Biochemist: Which surface of the target does this minibinder cover?

Structural biologist: It lies across the strands and adjoining loops of a hemolysin-type calcium-binding region protein from Microcystis, on a hydrophobic patch bordered by aspartates. Every structure and every effect on binding here is a computed prediction, not a measurement.

Biochemist: The target sequence is: MATIYGNNSNNSLNGTSSSDTIYGQAGHDNLYGNGGNDVIYGGTGSDNAYGGIGDDWLYGEDGNDKLFGDDGQDYLSGGAGDDTLTGGLGDDYLIGDAGNDVLGGGWGNDVLIGGLGIDVLAGGQGNDTLTGGANADFFDFYSPTYGVDWITDFSVIDDTILVYKTAFGLSSSGAILSNQFSIGSSATTASHRFIYDSVNGALFFDFDGLGGTAQVQIALLNTGLLLTNNDIVAT

The starting binder, with 73 residues and three helices, is: DPDYPESIMGKIFRIAKENGFSPYSSSSSSVSDEDIDEFFEKALAQLKKEGDKPEYKDMIAILEAIIKKRKNR

A model of the two together, with the target as the first chain:
Amino acid sequence: MATIYGNNSNNSLNGTSSSDTIYGQAGHDNLYGNGGNDVIYGGTGSDNAYGGIGDDWLYGEDGNDKLFGDDGQDYLSGGAGDDTLTGGLGDDYLIGDAGNDVLGGGWGNDVLIGGLGIDVLAGGQGNDTLTGGANADFFDFYSPTYGVDWITDFSVIDDTILVYKTAFGLSSSGAILSNQFSIGSSATTASHRFIYDSVNGALFFDFDGLGGTAQVQIALLNTGLLLTNNDIVAT
Amino acid sequence: DPDYPESIMGKIFRIAKENGFSPYSSSSSSVSDEDIDEFFEKALAQLKKEGDKPEYKDMIAILEAIIKKRKNR
């Protein structure tokens, strides 16, 4: 168990295989927890922090930081600035705070909180809990097979669901077509691809509409939303 | 991670920052709807200004969809 200090220059700091505390201070730092359950403070400046193996606490603080939890159940806080947070393997807790942040949960059942600003939240694989926070936020779905994400605060006025067109079998980027979206419990045409059940909040993807392929739930939203095809954008 | 394609909105944020604009002032904790709308319009204009680059086609379509949605709210 070590306590490791940088200075006000750009530093590269390495923890041990044990639980360590690392202070980057000022500068653009590269901070590596390695093994053990580590606590990493980026400080000011745009920092790169890697938790490594173990359950780690990463604080970017001020600056545009990149935080990587890696393996374990990690806690990542971006702080102020435009941050990029990646949970990795395990059930992780990611907070963007202020700024335009990009949060990726990775594998596991993750909790992602965008905070203030325009945030992008990708739960990844597993059943994730996503809270966009204030302002316009984007909920990024890479595959219909990655589990069910609970979007706790989706606003049809401010927020947008993004779906990766290749994995969702869509041919064009942009808002999905109005004939591809339906409110109900299941597809009623061969063209339907996304179905929102306003009674229970479920959002489904259906690869072939009335075809033989069963629809899959990709998200849970609030009930009673006035969701339309303009709220789902193929990327 | 190869199972997670690069965030296209993250690319848009990066391009906006490289060209000197953001909907979010470094000294402010609040962003108005007007600031957000101006950001998306400037991002769209910047991508179109650089011509018909194939790598920008998807970003342009996405920004047009976002701007259209926000105008109808």

Each round modifies the current lead, the best design so far. What would you expect from changing binder valine 31 to tyrosine, alanine 61 to tyrosine and lysine 69 to tryptophan?

Structural biologist: Much weaker predicted binding. In the starting binder, Val31 makes a backbone hydrogen bond to target Asn135, Ala61 rests against target Ser173, and Lys69 pairs with target Asp231 while hydrogen bonding to the backbone of target Val156 and Asp159. Tryptophan cannot reproduce that network, but the variant has no reliable placement, so any of these bulky rings could be responsible.

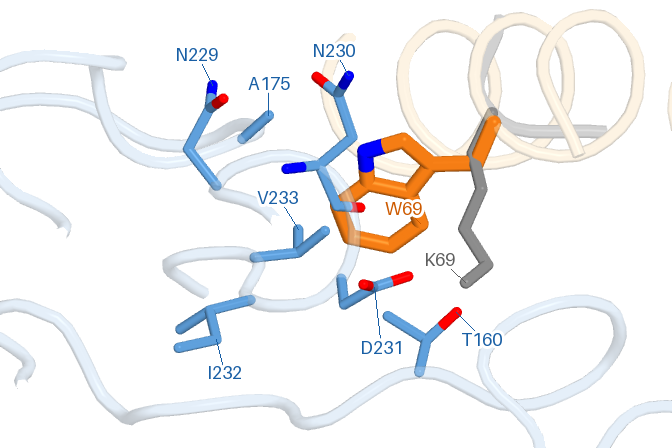
Lysine 69 to tryptophan, overlaid on the earlier pose near target Asn230 and Asp231, with the old side chain gray, the new one orange and target residues blue. Each close-up shows one of several predicted models, with close polar atoms joined by dashes; the description keeps to bonds found in a majority of the models.

Biochemist: Are aspartate 58 to proline and isoleucine 66 to phenylalanine an upgrade?

Structural biologist: No, a predicted downgrade. Both sit in the binder's third helix. Asp58 forms a salt bridge with target Lys165 and a hydrogen bond with target Ser173; proline loses both. Phe66 keeps target Phe138 and adds target Ala136. The lost polar contacts are a plausible cause, though neither replacement appears alone.

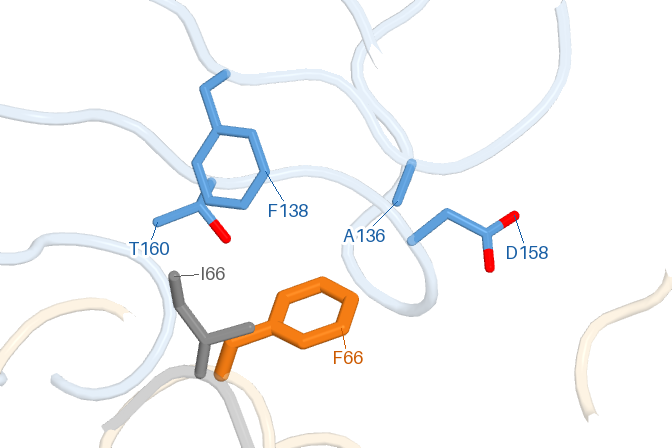
Isoleucine 66 to phenylalanine, beside target Ala136 and Phe138.

Biochemist: With valine 31 to isoleucine and leucine 47 to valine, is the binder stronger or weaker?

Structural biologist: Stronger, by prediction, and this becomes the current lead. In a binder loop, Ile31 trades a backbone hydrogen bond for packing against target Ile118 and Asn135, while position 47 makes no lasting target contact either way. Binder Arg73 also gains a salt bridge to target Asp158. The extra carbon at 31 may cover the hydrophobic patch better, but the gain belongs to the pair.

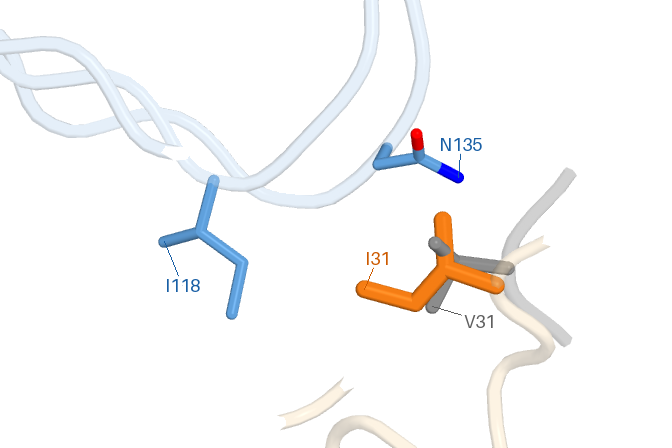
Valine 31 to isoleucine, beside target Ile118 and Asn135.

Biochemist: What should serine 7 to arginine, methionine 9 to alanine and aspartate 33 to serine do?

Structural biologist: They are expected to weaken binding greatly. Binder Arg7 gains a salt bridge with target Asp140, and Ser33 removes a negative charge near target Asp158, both seemingly helpful. However, Met9 in the binder's first helix spans target Val120 and Phe138, whereas alanine reaches only Val120, probably leaving a hollow.

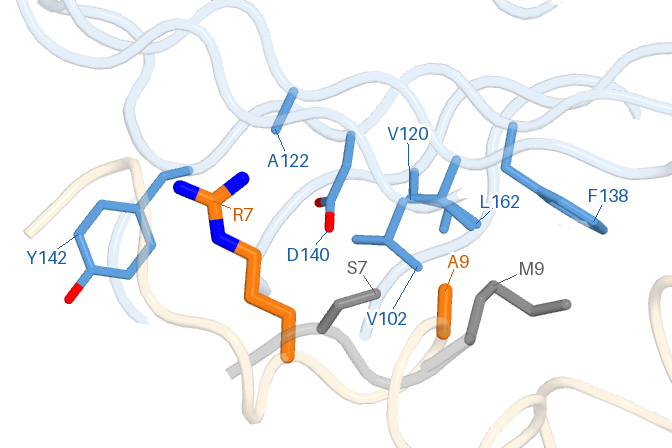
Serine 7 to arginine and methionine 9 to alanine, near target Val120, Phe138 and Asp140.

Biochemist: Would just serine 7 to arginine and methionine 9 to alanine improve on the current lead?

Structural biologist: No, that is also a large predicted downgrade, so the loss doesn't require the replacement at 33. Again the bridge to target Asp140 forms, and again binder position 9 loses target Phe138.

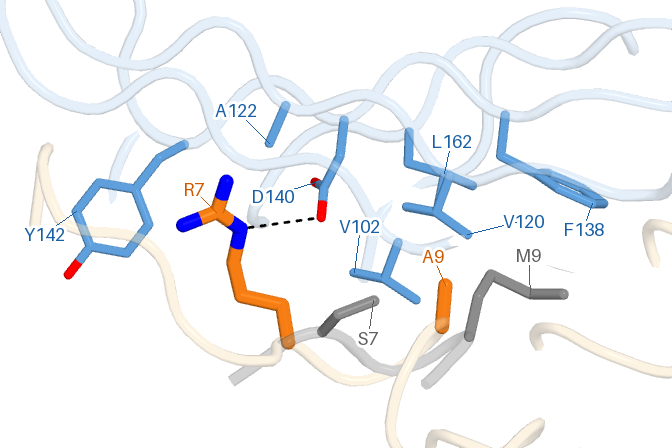
Methionine 9 to alanine and serine 7 to arginine, near target Phe138, Asp140 and Tyr142.

Biochemist: Do serine 7 to tyrosine, lysine 69 to phenylalanine and arginine 70 to tyrosine give a stronger or weaker binder?

Structural biologist: Far weaker in the prediction, with no trustworthy bound arrangement. Binder Ser7 and Arg70 only graze the target in the current lead, so Lys69 has the most to lose. As in the first round, a ring replaces its charged tip, which suggests, without proving, that its polar network matters.

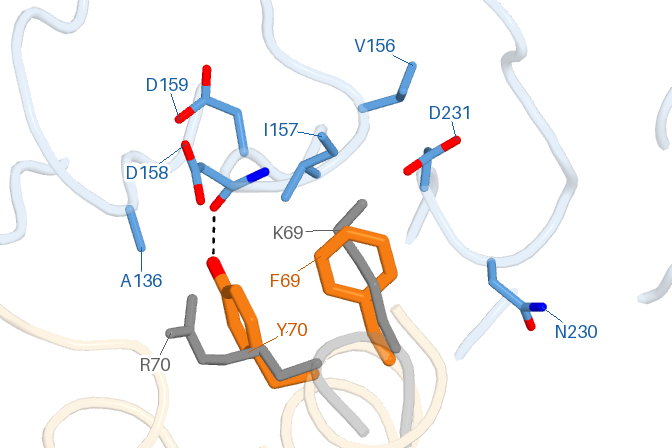
Lysine 69 to phenylalanine and arginine 70 to tyrosine, near target Asp158, Asp159 and Asp231.

Biochemist: How would proline 5 to serine, methionine 9 to proline and phenylalanine 13 to leucine affect binding?

Structural biologist: The prediction is a sharp weakening. Binder Ser5 gives up proline's contacts with target Tyr142 and Tyr164. Pro9 exchanges target Phe138 for Leu162 and may disturb its own helix. Phe13 covers target Asn100, Val102, Ile118 and Val120, but leucine here retains only Asn100. With packing lost at all three positions, the blame cannot be divided.

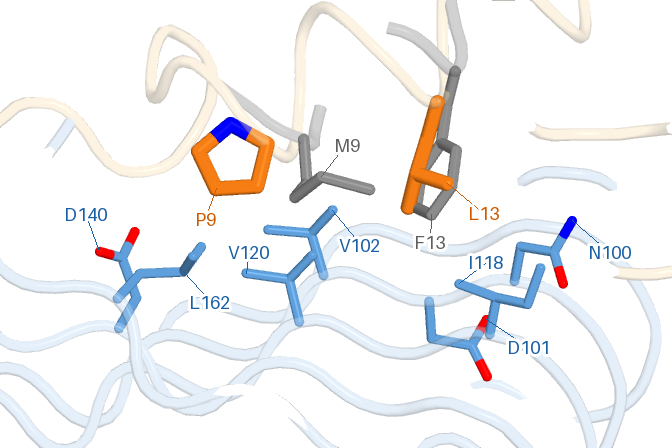
Phenylalanine 13 to leucine and methionine 9 to proline, near target Asn100, Val120 and Leu162.

Biochemist: Is it an upgrade to change proline 2 to isoleucine, serine 7 to arginine and lysine 17 to arginine?

Structural biologist: No, it's a predicted sideways move, and isn't kept. Binder Ile2 brushes target Trp107, while Arg7 and Arg17 form salt bridges with target Asp140 and Asp82. Lost packing at binder Tyr4 and Pro5 may offset that. Since Arg7 is tolerated here, Ala9 looks the likelier cause of their earlier joint losses.

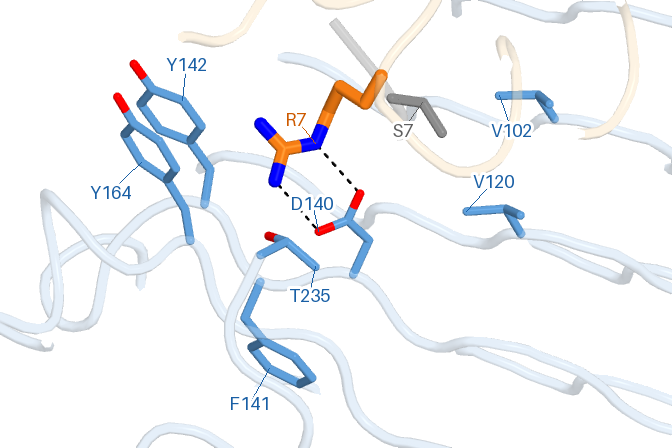
Serine 7 to arginine, beside target Asp140 and Tyr142.

Biochemist: Is binding stronger or weaker with proline 5 to threonine, phenylalanine 40 to tryptophan and arginine 73 to lysine?

Structural biologist: Weaker, as modelled. Binder Thr5 lets go of target Tyr142 and Tyr164. Trp40 meets the same target Ile118 and Phe138 as phenylalanine, so its bulk buys no new partner. Lys73 preserves the bridge to target Asp158 but loses arginine's hydrogen bond to the backbone of target Ile157. No single cause stands out.

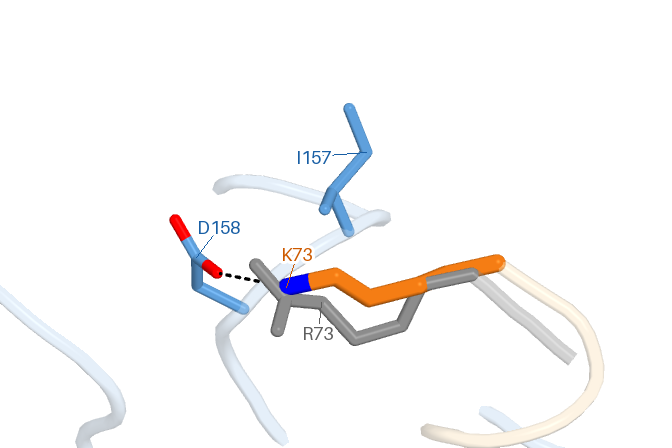
Arginine 73 to lysine, beside target Ile157 and Asp158.

Biochemist: What, if anything, would isoleucine 8 to proline and isoleucine 62 to valine do?

Structural biologist: Probably nothing to predicted binding, so the current lead stays. Binder Pro8 still touches target Thr235, and Val62 holds target Val233 and Thr235 while losing Ser173. Proline is often tolerated at the very start of a helix, which may explain its mildness here.

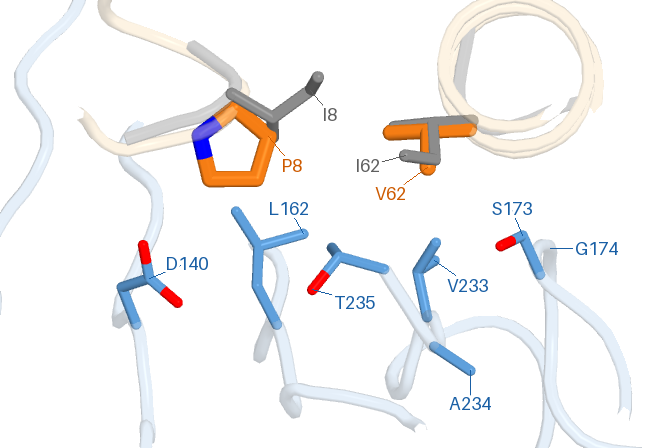
Isoleucine 62 to valine and isoleucine 8 to proline, near target Val233 and Thr235.

Biochemist: Are aspartate 3 to proline, methionine 9 to arginine and aspartate 33 to alanine a step up?

Structural biologist: No, a long step down in the prediction, without a dependable pose. In the current lead, binder Asp3 hardly reaches the target and Asp33 sits near a like charge. I suspect Arg9 most, because it puts a charge where methionine lies against hydrophobic target Val120 and Phe138.

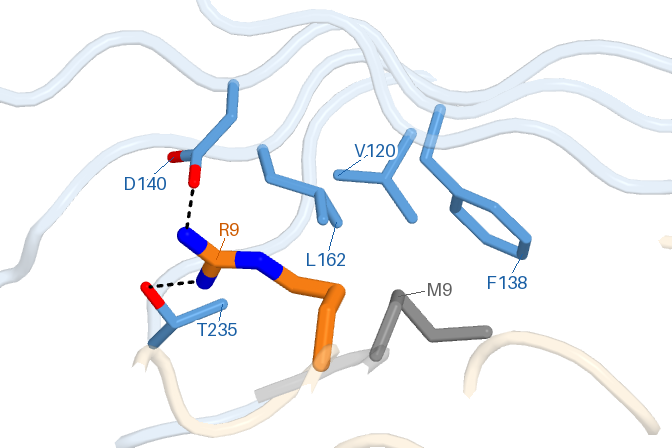
Methionine 9 to arginine, near target Val120, Phe138 and Leu162.

Biochemist: Take aspartate 1 to glutamine, tyrosine 4 to glutamine and phenylalanine 40 to leucine. Stronger or weaker?

Structural biologist: Predicted to be weaker. Binder Gln1 picks up target Gly88 and Leu89, but Gln4 loses tyrosine's hydrogen bond to the backbone of target Gly106 and its contact with target Tyr142. In the second helix, Leu40 no longer holds target Ile118 and Phe138. Losing either aromatic ring could account for it.

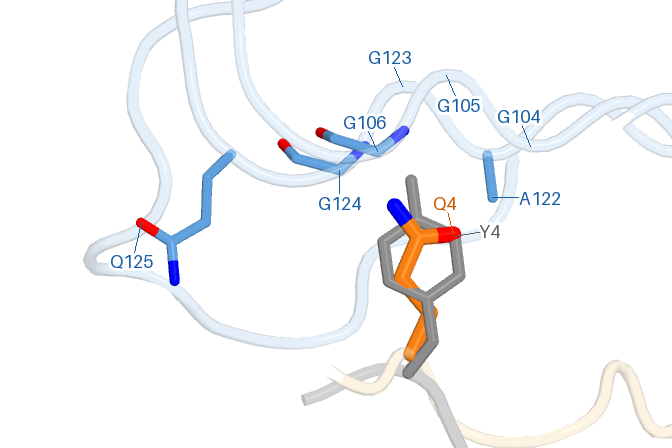
Tyrosine 4 to glutamine, near target Gly106 and Gly124.

Biochemist: What do you expect of phenylalanine 13 to serine, lysine 17 to isoleucine and alanine 61 to serine?

Structural biologist: A large drop in computed binding. Small, polar Ser13 abandons target Val102, Ile118 and Val120. Binder position 17 only skims the target before and after, and Ser61 stays against target Ser173, so uncovering the hydrophobic patch seems the best explanation.

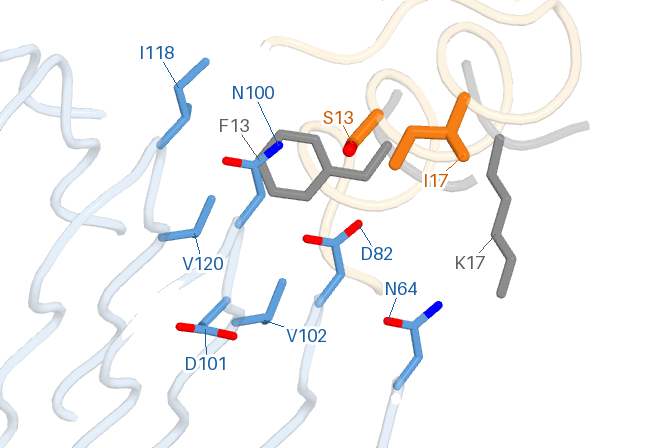
Phenylalanine 13 to serine and lysine 17 to isoleucine, near target Asp82, Asn100 and Ile118.

Biochemist: Would aspartate 33 to tyrosine with alanine 65 to valine be an upgrade?

Structural biologist: No, a severe predicted downgrade. Binder Tyr33 removes a like charge but scarcely meets target Asp158. Ala65 nestles against target Gly174, Ala175 and Val233, and valine, although larger, loses Val233. Binder Arg73 also loses its polar contacts. A branched side chain may fit this spot poorly, though the tyrosine could contribute.

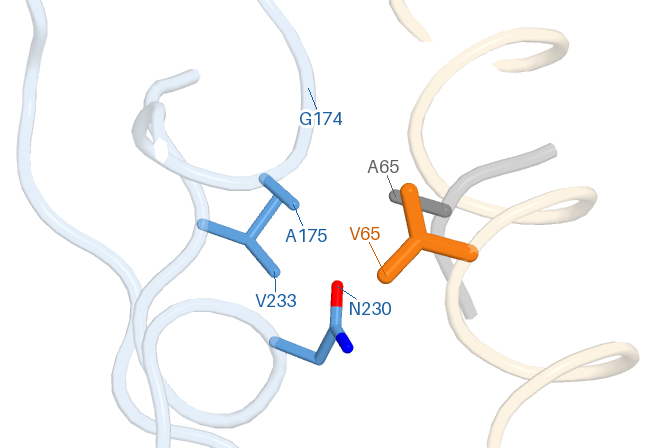
Alanine 65 to valine, beside target Gly174, Ala175 and Val233.

Biochemist: Is the variant with serine 7 to arginine, phenylalanine 13 to leucine and lysine 17 to arginine stronger or weaker?

Structural biologist: Stronger, as predicted, and all three pass into the current lead. Binder Arg7 bridges to target Asp140 and lies against Tyr142, Arg17 meets target Asp82, and Met9 adds target Leu162. Long, positive side chains plausibly suit this acidic border. Yet both arginines also appear in a neutral round, and Leu13 only brushes the patch that phenylalanine covers, so the contacts don't fully explain the gain.

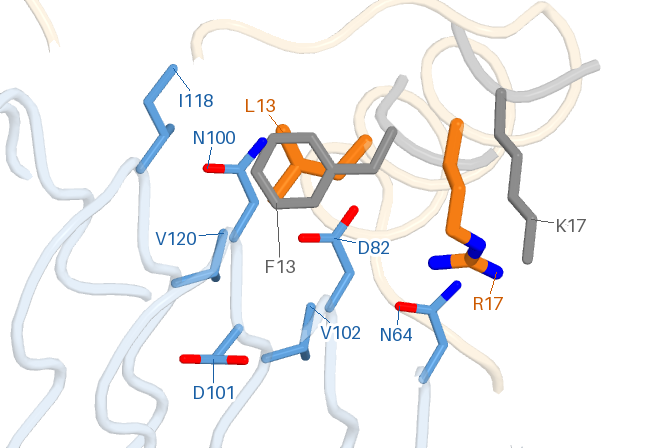
Phenylalanine 13 to leucine and lysine 17 to arginine, near target Asp82, Val102 and Ile118.

Biochemist: What effect should tyrosine 4 to glutamate, serine 25 to alanine and isoleucine 66 to valine have?

Structural biologist: Probably none on modelled binding, and they aren't carried forward. Binder Tyr4 is already disengaged in this lead, as is the glutamate, and Val66 keeps target Phe138. Ala25 gains a loop contact with target Leu116, perhaps balanced by Arg7 losing target Asp140 and Tyr142.

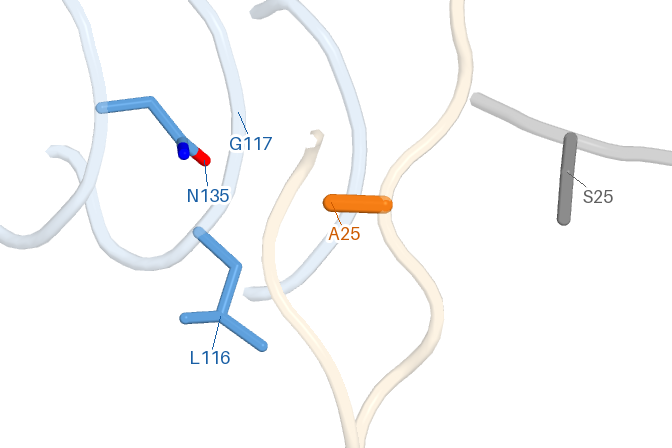
Serine 25 to alanine near target Leu116, with the old binder overlaid on the new pose.

Biochemist: Do glycine 10 to isoleucine, alanine 43 to leucine and alanine 61 to valine upgrade the binder?

Structural biologist: No, they're a predicted downgrade. Binder Ile10 settles against target Val102, Leu43 stays off the target, and Val61 keeps target Ser173. However, Ala65 loses target Gly174 and Ala175, and Arg17 loses target Asp82. The added bulk may shift the helices.

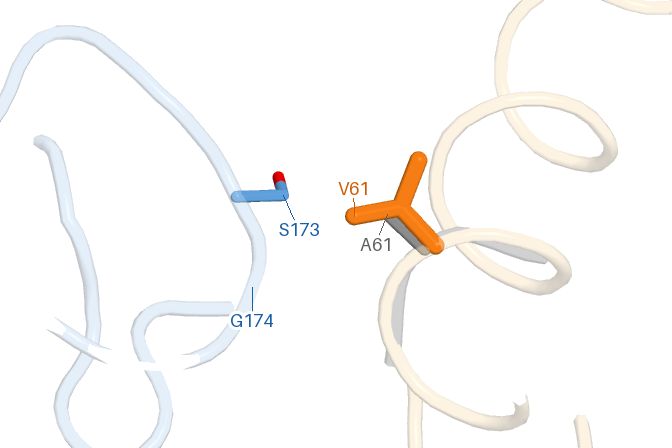
Alanine 61 to valine, beside target Ser173 and Gly174.

Biochemist: Which design is best overall?

Structural biologist: The one combining valine 31 to isoleucine, leucine 47 to valine, serine 7 to arginine, phenylalanine 13 to leucine and lysine 17 to arginine. It is predicted to bind far better than the start, with a confidently modelled interface.

Its sequence is: DPDYPERIMGKILRIARENGFSPYSSSSSSISDEDIDEFFEKALAQVKKEGDKPEYKDMIAILEAIIKKRKNR

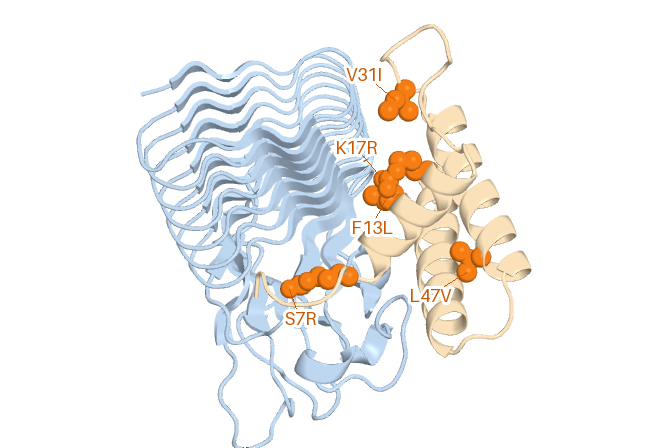
The final complex, with the target pale blue, the binder pale orange and side chains that differ from the start as orange spheres.

Biochemist: So what does this target want from a binder?

Structural biologist: The predictions favor hydrophobic cover for target Ile118, Val120 and Phe138, supplied by binder Met9, Phe39, Phe40 and Ile66, with isoleucine at 31 and leucine or phenylalanine at 13. They favor small alanines at 61 and 65 against the target loop from Ser173 to Ala175. Around the edge, they favor complementary charges: binder Lys69, Arg7 and Arg17 facing target Asp231, Asp140 and Asp82, and binder Asp58 facing target Lys165.

They disfavor designs with alanine, proline or arginine at binder position 9, serine at 13, proline at 58, rings at 69, or extra bulk at 61 and 65. Because the replacements come in groups, each of these single-position preferences remains an inference.